# An antibody Fv against the DNA repair protein RadC

The binder covers a surface of RadC, from Bacillota, built largely of loops, with short pieces of helix and strand. Arginines, acidic residues and leucines lie there beside the target's C-terminal tail.

Target sequence: MQNIDIVKVVMVREESLKTERFAIRSSRDADFVARRYLEGADREHFIVMMLDTKRVVNAIHTASIGSLDATIVHPREVYKAAILANASAIICAHNHPSGDHRPSEEDRQVTKRLVEAGLILGIDMLDHLVIGESDYTSLRSEGYM

Starting Fv: VH: QVQLQESGPGLVKPSETLSLTCTVSGFSLTSNQGHWVRQAPGKGLEWLGVIILPRITFYNTPFTSRLTISVDTSKNQFSLKLSSVTAADTAVYYCARLEPDLKWHWGQGTLVTVSS VL: EIVLTQSPDFQSVTPKEKVTITCRASQSVSESLHWYQQKPDQSPKLLIKHASELASGIPSRFSGSGSGTDFTLTINSLEAEDAATYYCQQTYDDIYTFGQGTKLEIK

Predicted complex (target, then binder):
Amino acid sequence: MQNIDIVKVVMVREESLKTERFAIRSSRDADFVARRYLEGADREHFIVMMLDTKRVVNAIHTASIGSLDATIVHPREVYKAAILANASAIICAHNHPSGDHRPSEEDRQVTKRLVEAGLILGIDMLDHLVIGESDYTSLRSEGYM
Amino acid sequence: QVQLQESGPGLVKPSETLSLTCTVSGFSLTSNQGHWVRQAPGKGLEWLGVIILPRITFYNTPFTSRLTISVDTSKNQFSLKLSSVTAADTAVYYCARLEPDLKWHWGQGTLVTVSS
Amino acid sequence: EIVLTQSPDFQSVTPKEKVTITCRASQSVSESLHWYQQKPDQSPKLLIKHASELASGIPSRFSGSGSGTDFTLTINSLEAEDAATYYCQQTYDDIYTFGQGTKLEIK
């Protein structure tokens, strides 16, 4: 005789970012929030900012932590958080500890997969930011999306 | 193969609203960036704005009070409305879509003349 | 708003010569500066992306250089078909802008 597990799916608040809540109107607004969250990171982090229908960031999740050379970001890990947060849309960001804000070919390819997954799930991928020391690159504005 | 075609009145009276529609064919809507660019006769290119699905728009600064860009995904169309036009708004209007690696798909352009 | 200023506005050039067009941005745009060619009654055609990367199908006589605020488009041996108006464009900001254009004519 085998058991069938009955499961519950929950989202747990880890902590809160102290910042002004506002609608994201630009890639610079997104950079401000992402940079605030990533403050003090010593390694590459790939994060997901989850937006409501008014483009207010209601939750941020770190989807991956890795070395400079190889962070593999799977759509399932990114959108799992977005689904649980009931996000209308997401903006992704990652930092380079070197301070360089140029996107890699891997960044471009992972972005394409995330955009396609978002279209299927009804959770739009609005932008992907590469966060450098003092500047950033929006893959959307640069025509990579 | 992607094709874009502008449609709308070629003549608009001063103070009225210029309204154009861009119909997109030949591909699925995987790219969300619909752009409008204009060029007055003998003048340079002027980027007007973009709509990013579903509802994010960026408008060039001089147009923020007069310009509305919208999309109708069921008809595979996006549209431009420019209110309170003057003779200075006479131009060829291009719609365009931007896809990854700066791949532009341009419409053929349509002349809109603002005159009494 | 990021203003792009091209130089010169107009140039009449002899075939086979080298042509240089400059674009200066009012603030740093990093490498997010692109070059387009437009012939009469046609839509713009991408030549150079991200300051120096040659677009697909563009002849190697075209090249681009620069970063930050100062950028250059070079045509290294002008051909008759290169008579056109050339524009720089920045995509650093969410709001795109074009330079005012540089018209090249053949002598």

All structures and outcomes here are computed, and none has been tested by experiment. Binder residues carry HC (heavy chain) or LC (light chain), while unprefixed residues are the target's. Numbering is sequential along each chain. Each trial starts from the best design so far and is compared with it, and edits carry forward only if it ranks higher.

## CDR-H2 and neighbouring loops

Trial 1. HC F58 rests against R140, and HC E99 grazes G143. What does HC F58T + HC E99L do?

Prediction: The pair is expected to be harmless. HC T58 makes no lasting contact and HC L99 stays peripheral, so the ring seems dispensable, though new contacts elsewhere may compensate.

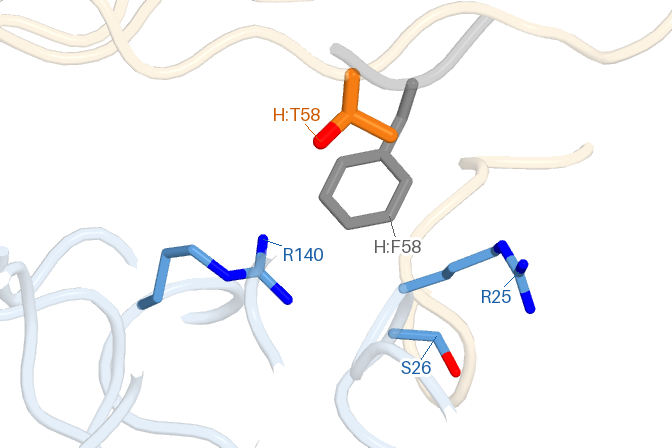
HC F58T near R25, S26 and R140, with the old side chain gray, the new one orange and target residues blue. These views use one predicted model apiece and draw its polar contacts as dashes; only those that persist from model to model count as bonds in the text.

Trial 2. HC L53 brushes D124, while HC I56 lies against R55 and L126. How does HC L53N + HC I56V fare?

Prediction: It ranks higher, and both edits are kept. HC N53 skims D124 and L126, and HC V56 retains L126. A polar residue may suit the acidic D124 better, but neither edit is tested alone.

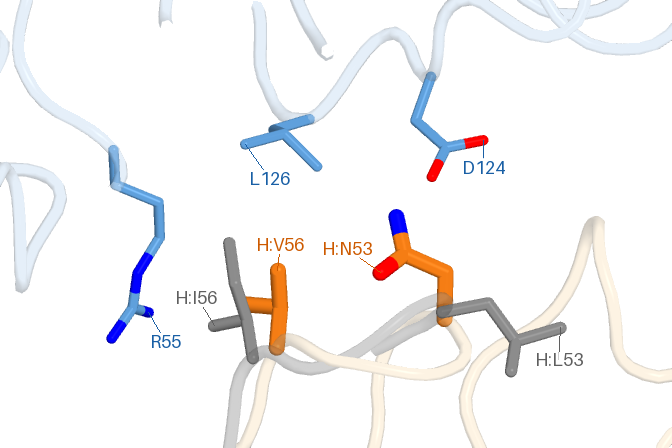
HC L53N + HC I56V beside R55, D124 and L126.

## CDR-L3 and its surroundings

Trial 3. LC D94 hydrogen-bonds to S27 and forms a salt bridge with R140, whereas HC K103 has no stable partner. What follows from HC K103N + LC D94F?

Prediction: The ranking hardly moves. In a shifted pose, HC N103 stays free and LC F94 covers S26, S27, D127, R140 and S141. Broad packing may offset the lost polar bonds.

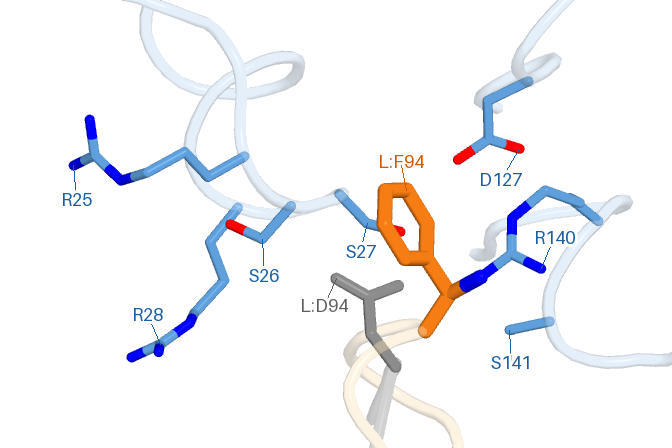
LC D94F among S26, S27, D127, R140 and S141.

Trial 4. LC Y92 hydrogen-bonds to D135, and LC D94 holds S27 and R140. What about LC Y92W + LC D94I?

Prediction: The modelled interaction gets weaker. LC W92 keeps D135 and adds R28 and Y136, while LC I94 meets S26, R140 and S141. This packing may not repay the lost salt bridge and looser contact with the tail.

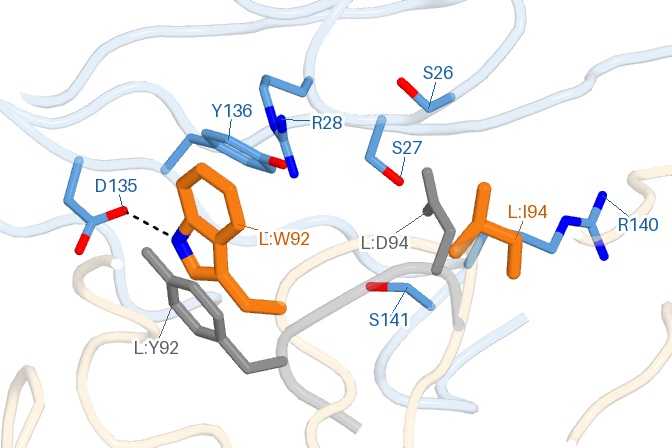
LC Y92W + LC D94I with S27, R28, D135, Y136 and R140.

Trial 5. HC V56 touches L126, and LC Y92 bonds to D135. Where does HC V56L + LC Y92H rank?

Prediction: It stays about level. HC L56 still touches L126, and LC H92 keeps the hydrogen bond while reaching Y136, so both apparently fill the old roles.

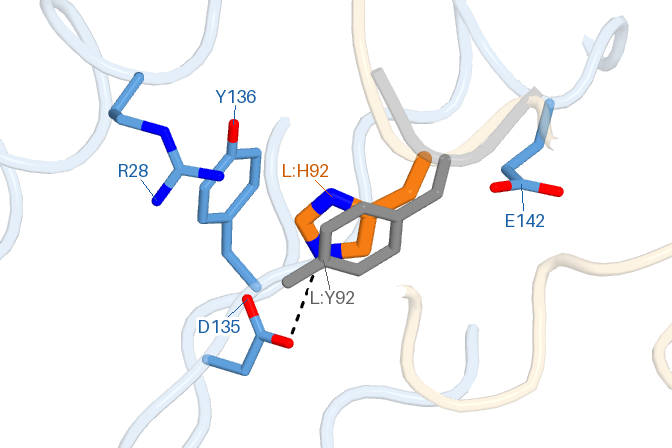
LC Y92H near R28, D135 and Y136.

## Around L119 and the target's tail

Trial 6. HC S31 sits against L119, and HC N53 skims D124 and L126. What comes of HC S31W + HC N53Y?

Prediction: The design ranks far lower. The pose changes, with HC W31 on E116 and HC Y53 on L119, and LC Y92 loses its packing against D135. Two large rings probably cannot fit without displacing the binder.

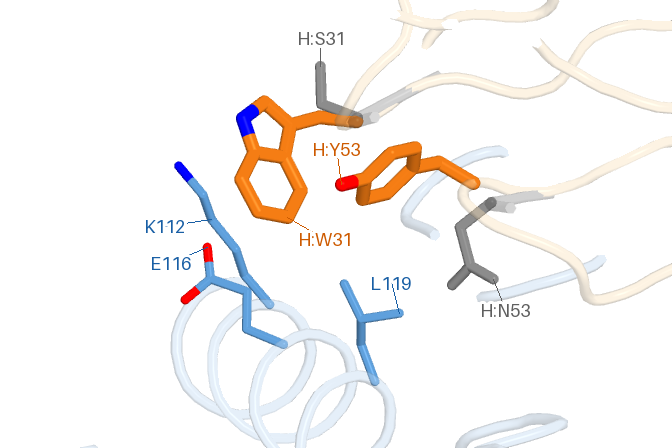
HC S31W + HC N53Y near K112, E116 and L119, with the old binder laid onto the new pose.

Trial 7. HC L98 grazes G143, to which HC D101 bonds backbone to backbone. What is the effect of HC L98G + HC D101S?

Prediction: It is expected to hurt. Neither new residue holds the target steadily. Since the lost bond involves only backbone, a looser or reshaped CDR-H3 is a plausible cause.

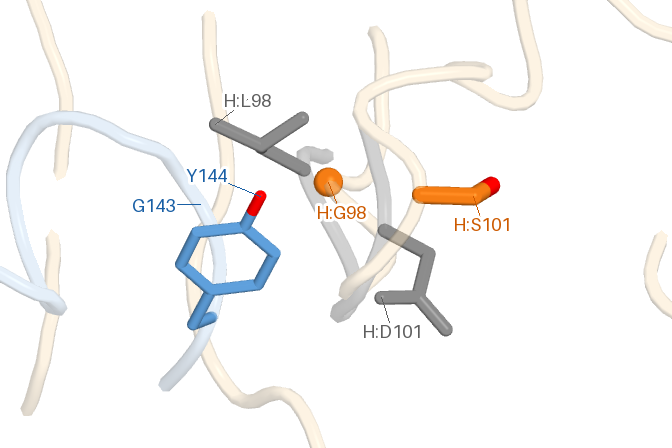
HC L98G + HC D101S beside G143 and Y144.

## Contacts across both chains

Trial 8. HC S31 contacts L119, and LC Y92 hydrogen-bonds to D135. How does HC S31F + LC Y92F compare?

Prediction: It ranks lower. HC F31 lies against V115 and L119, while LC F92 leaves D135 and bonds to S141 through its backbone. The missing hydroxyl, the added bulk or both could be responsible.

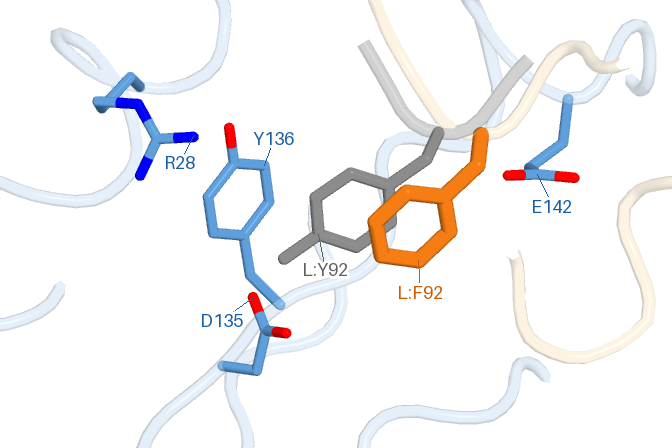
LC Y92F near D135, Y136 and E142.

Trial 9. HC T30 brushes L119, and LC D94 engages S27 and R140. What happens with HC T30V + LC D94N?

Prediction: The modelled interaction is about as strong. The pose shifts and HC V30 has no steady partner. LC N94 lies against S26 and R140 and still bonds to the S27 backbone, suggesting the salt bridge is replaceable.

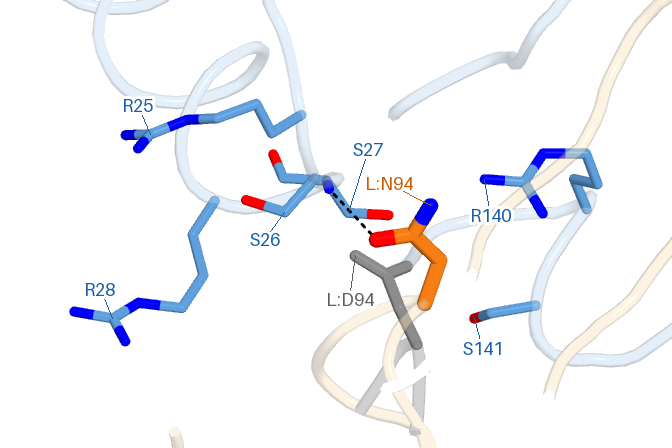
LC D94N beside S26, S27 and R140.

Trial 10. HC V56 rests on L126, and LC H50 hydrogen-bonds to E142 and Y144. What does HC V56W + LC H50D bring?

Prediction: The pair is predicted to be harmful. HC W56 adds S26 and I91, but LC D50, though still bonded to Y144, puts negative charge beside E142. Repulsion may outweigh the extra packing.

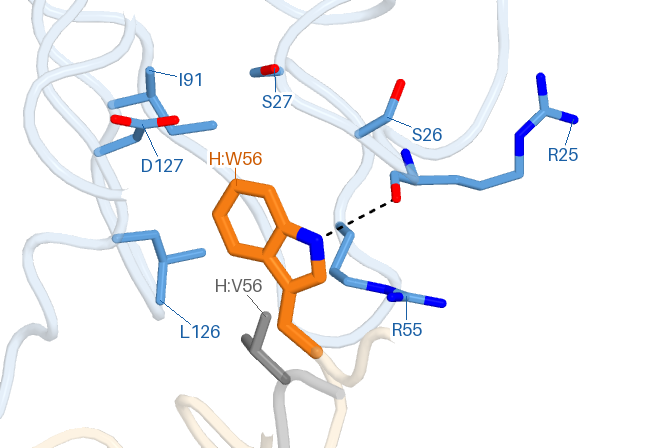
HC V56W among S26, I91 and L126.

Trial 11. LC Y92 bonds to D135, and LC D94 to S27 and R140. How does LC Y92F + LC D94E turn out?

Prediction: The modelled interaction weakens. In an altered pose, LC F92 meets R28 and Y136, and LC E94 touches R140 without a salt bridge. Giving up both polar links together may be the cost.

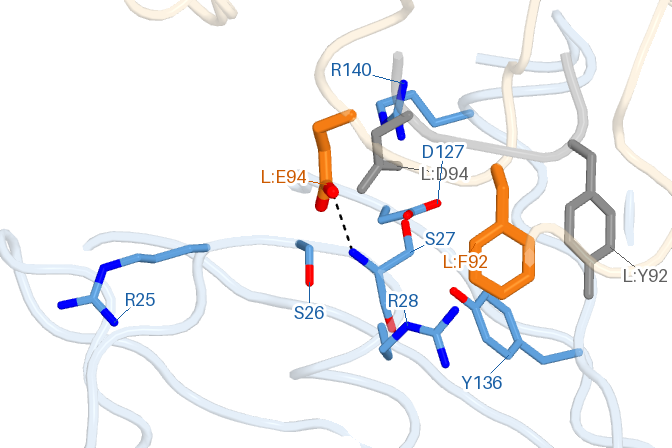
LC Y92F + LC D94E with S27, R28, Y136 and R140.

Trial 12. HC S31 touches L119, and HC E99 only just reaches G143. Where does HC S31F + HC E99D land?

Prediction: It ranks lower. HC F31 presses on E116 and L119, HC D99 stays marginal, and contacts with G143, Y144 and M145 are lost elsewhere. A ring at HC 31 again looks suspect, though it is never isolated.

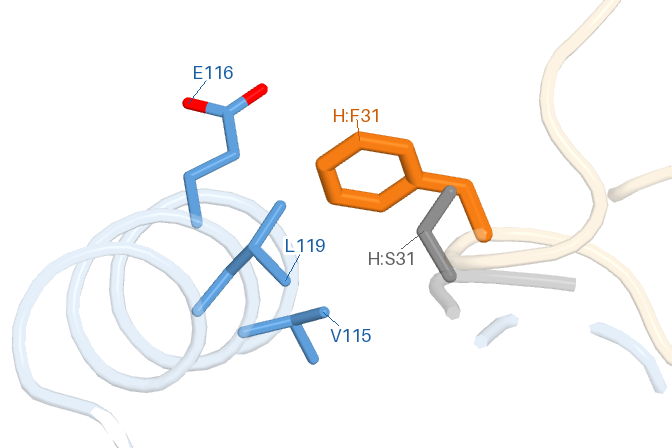
HC S31F beside V115, E116 and L119.

## Around the target's arginines

Trial 13. HC F58 lies against S26 and R140, while LC D94 bonds to S27 and R140. What results from HC F58D + LC D94F?

Prediction: The pair is expected to help and is carried forward. The pose shifts, HC D58 forms salt bridges with R55 and R140, and LC F94 spreads over R25, S26, S27, D127 and R140. Trial 3 included LC D94F without a gain, so the acid, alone or with the ring, probably matters.

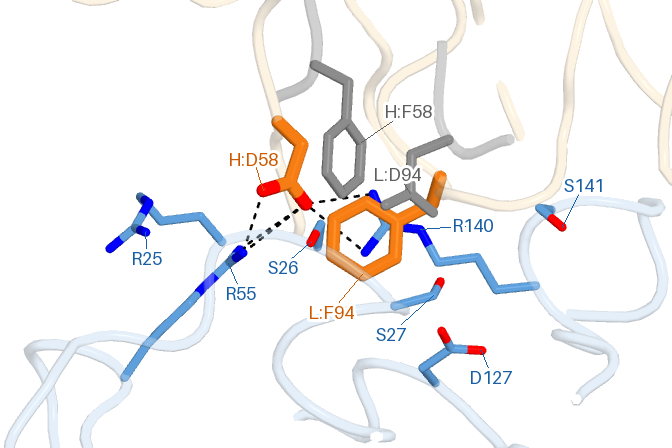
HC F58D + LC D94F among R25, S26, R55, D127 and R140.

Trial 14. LC Y92 now contacts R28 and Y136, and HC L102 touches E142 and bonds to its backbone. What does HC L102A + LC Y92R change?

Prediction: The rank is much the same. HC A102 preserves the backbone bond. LC R92 gains a salt bridge with D135 but approaches the positive R28, effects that may cancel.

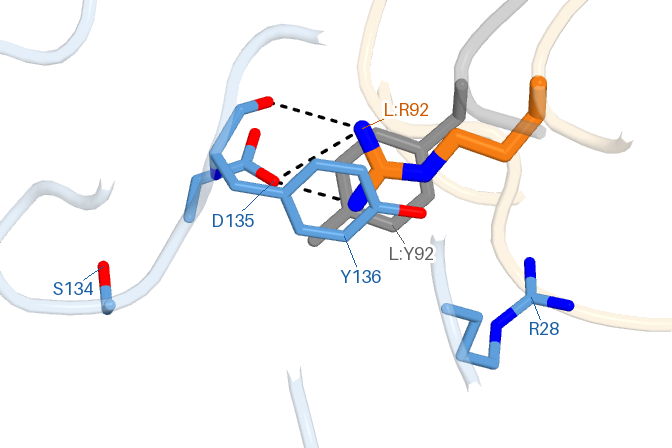
LC Y92R near R28, D135 and Y136.

Trial 15. HC T30 has no stable contact, while LC F94 covers R25 to S27, D127 and R140. How does HC T30L + LC F94Q do?

Prediction: It is expected to hurt. HC L30 remains unengaged, and LC Q94 hydrogen-bonds to S27 but loses R25 and D127. The ring's broad packing is probably missed.

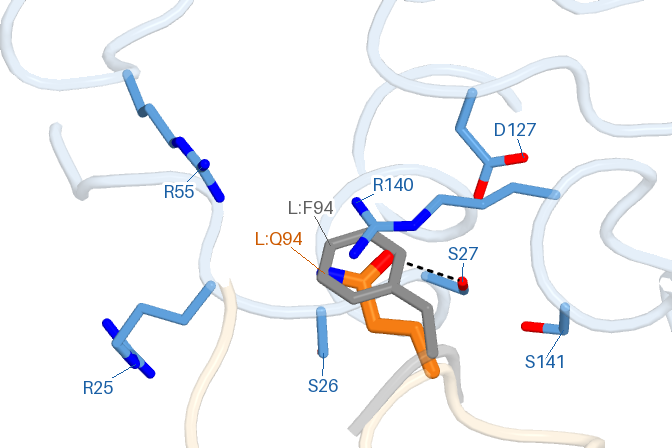
LC F94Q among R25, S27, D127 and R140.

Trial 16. HC D58 pairs with R55 and R140, and HC D101 shares a backbone bond with E142. What follows HC D58Y + HC D101N?

Prediction: The modelled interaction gets much weaker. HC N101 keeps its bond, whereas HC Y58 merely rests against the arginines. Losing both salt bridges is the likeliest explanation.

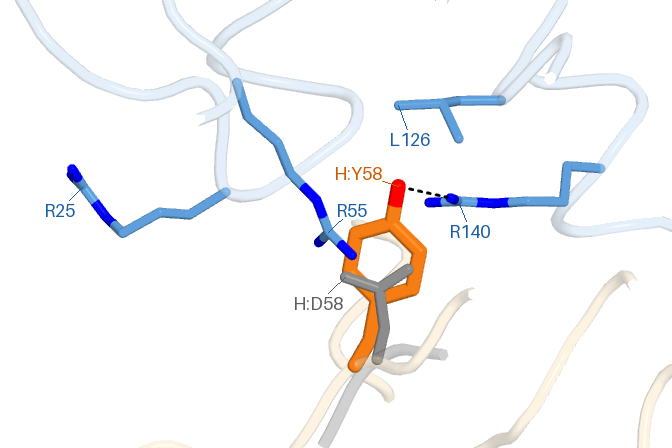
HC D58Y beside R55 and R140.

Trial 17. HC S31 now grazes M145, and HC V56 lies against D124 and L126. What about HC S31R + HC V56N?

Prediction: The edits are predicted to be harmless, with no gain. HC R31 stays marginal, while HC N56 retains L126 and hydrogen-bonds to R55 and D124. Losses elsewhere, including the bond from HC T57 to R55, may balance this.

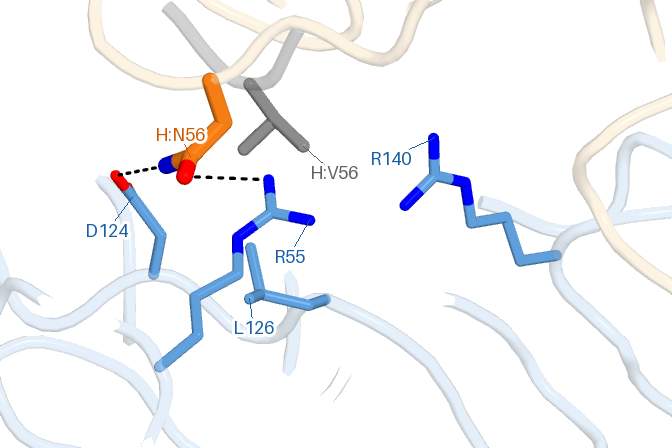
HC V56N near R55, D124 and L126.

## The whole interface

The best design overall comes from trial 13 and carries HC L53N + HC I56V + HC F58D + LC D94F. It ranks far higher than the start, and its interface is predicted with confidence.

Final Fv: VH: QVQLQESGPGLVKPSETLSLTCTVSGFSLTSNQGHWVRQAPGKGLEWLGVIINPRVTDYNTPFTSRLTISVDTSKNQFSLKLSSVTAADTAVYYCARLEPDLKWHWGQGTLVTVSS VL: EIVLTQSPDFQSVTPKEKVTITCRASQSVSESLHWYQQKPDQSPKLLIKHASELASGIPSRFSGSGSGTDFTLTINSLEAEDAATYYCQQTYDFIYTFGQGTKLEIK

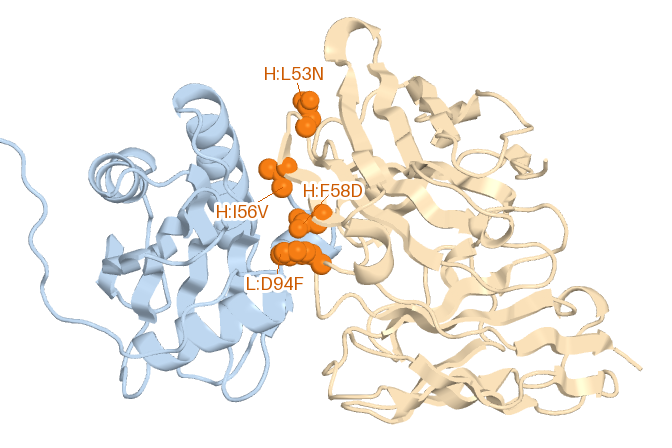
The final complex, with the target pale blue, the binder pale orange and side chains that differ from the start as orange spheres.

The predictions favor an aspartate at HC 58 to pair with R55 and R140, together with a phenylalanine at LC 94 across R25 to S27. HC 56 suits a modest side chain against L126, accompanied by asparagine at HC 53. At LC 92, hydrogen-bonding tyrosine, histidine and arginine all appear acceptable near D135 and Y136. HC Q33, CDR-H3, LC H50, LC T91 and LC Y96 hold the tail, largely through hydrogen bonds involving backbone.

Because edits come in pairs, blame for any one is inferred. The predictions nonetheless argue against aromatic rings at HC 31, an acid at LC 50 beside E142, phenylalanine at LC 92, and trimming HC L98 and HC D101 together. Once the acid at HC 58 and the ring at LC 94 are in place, they favor keeping both.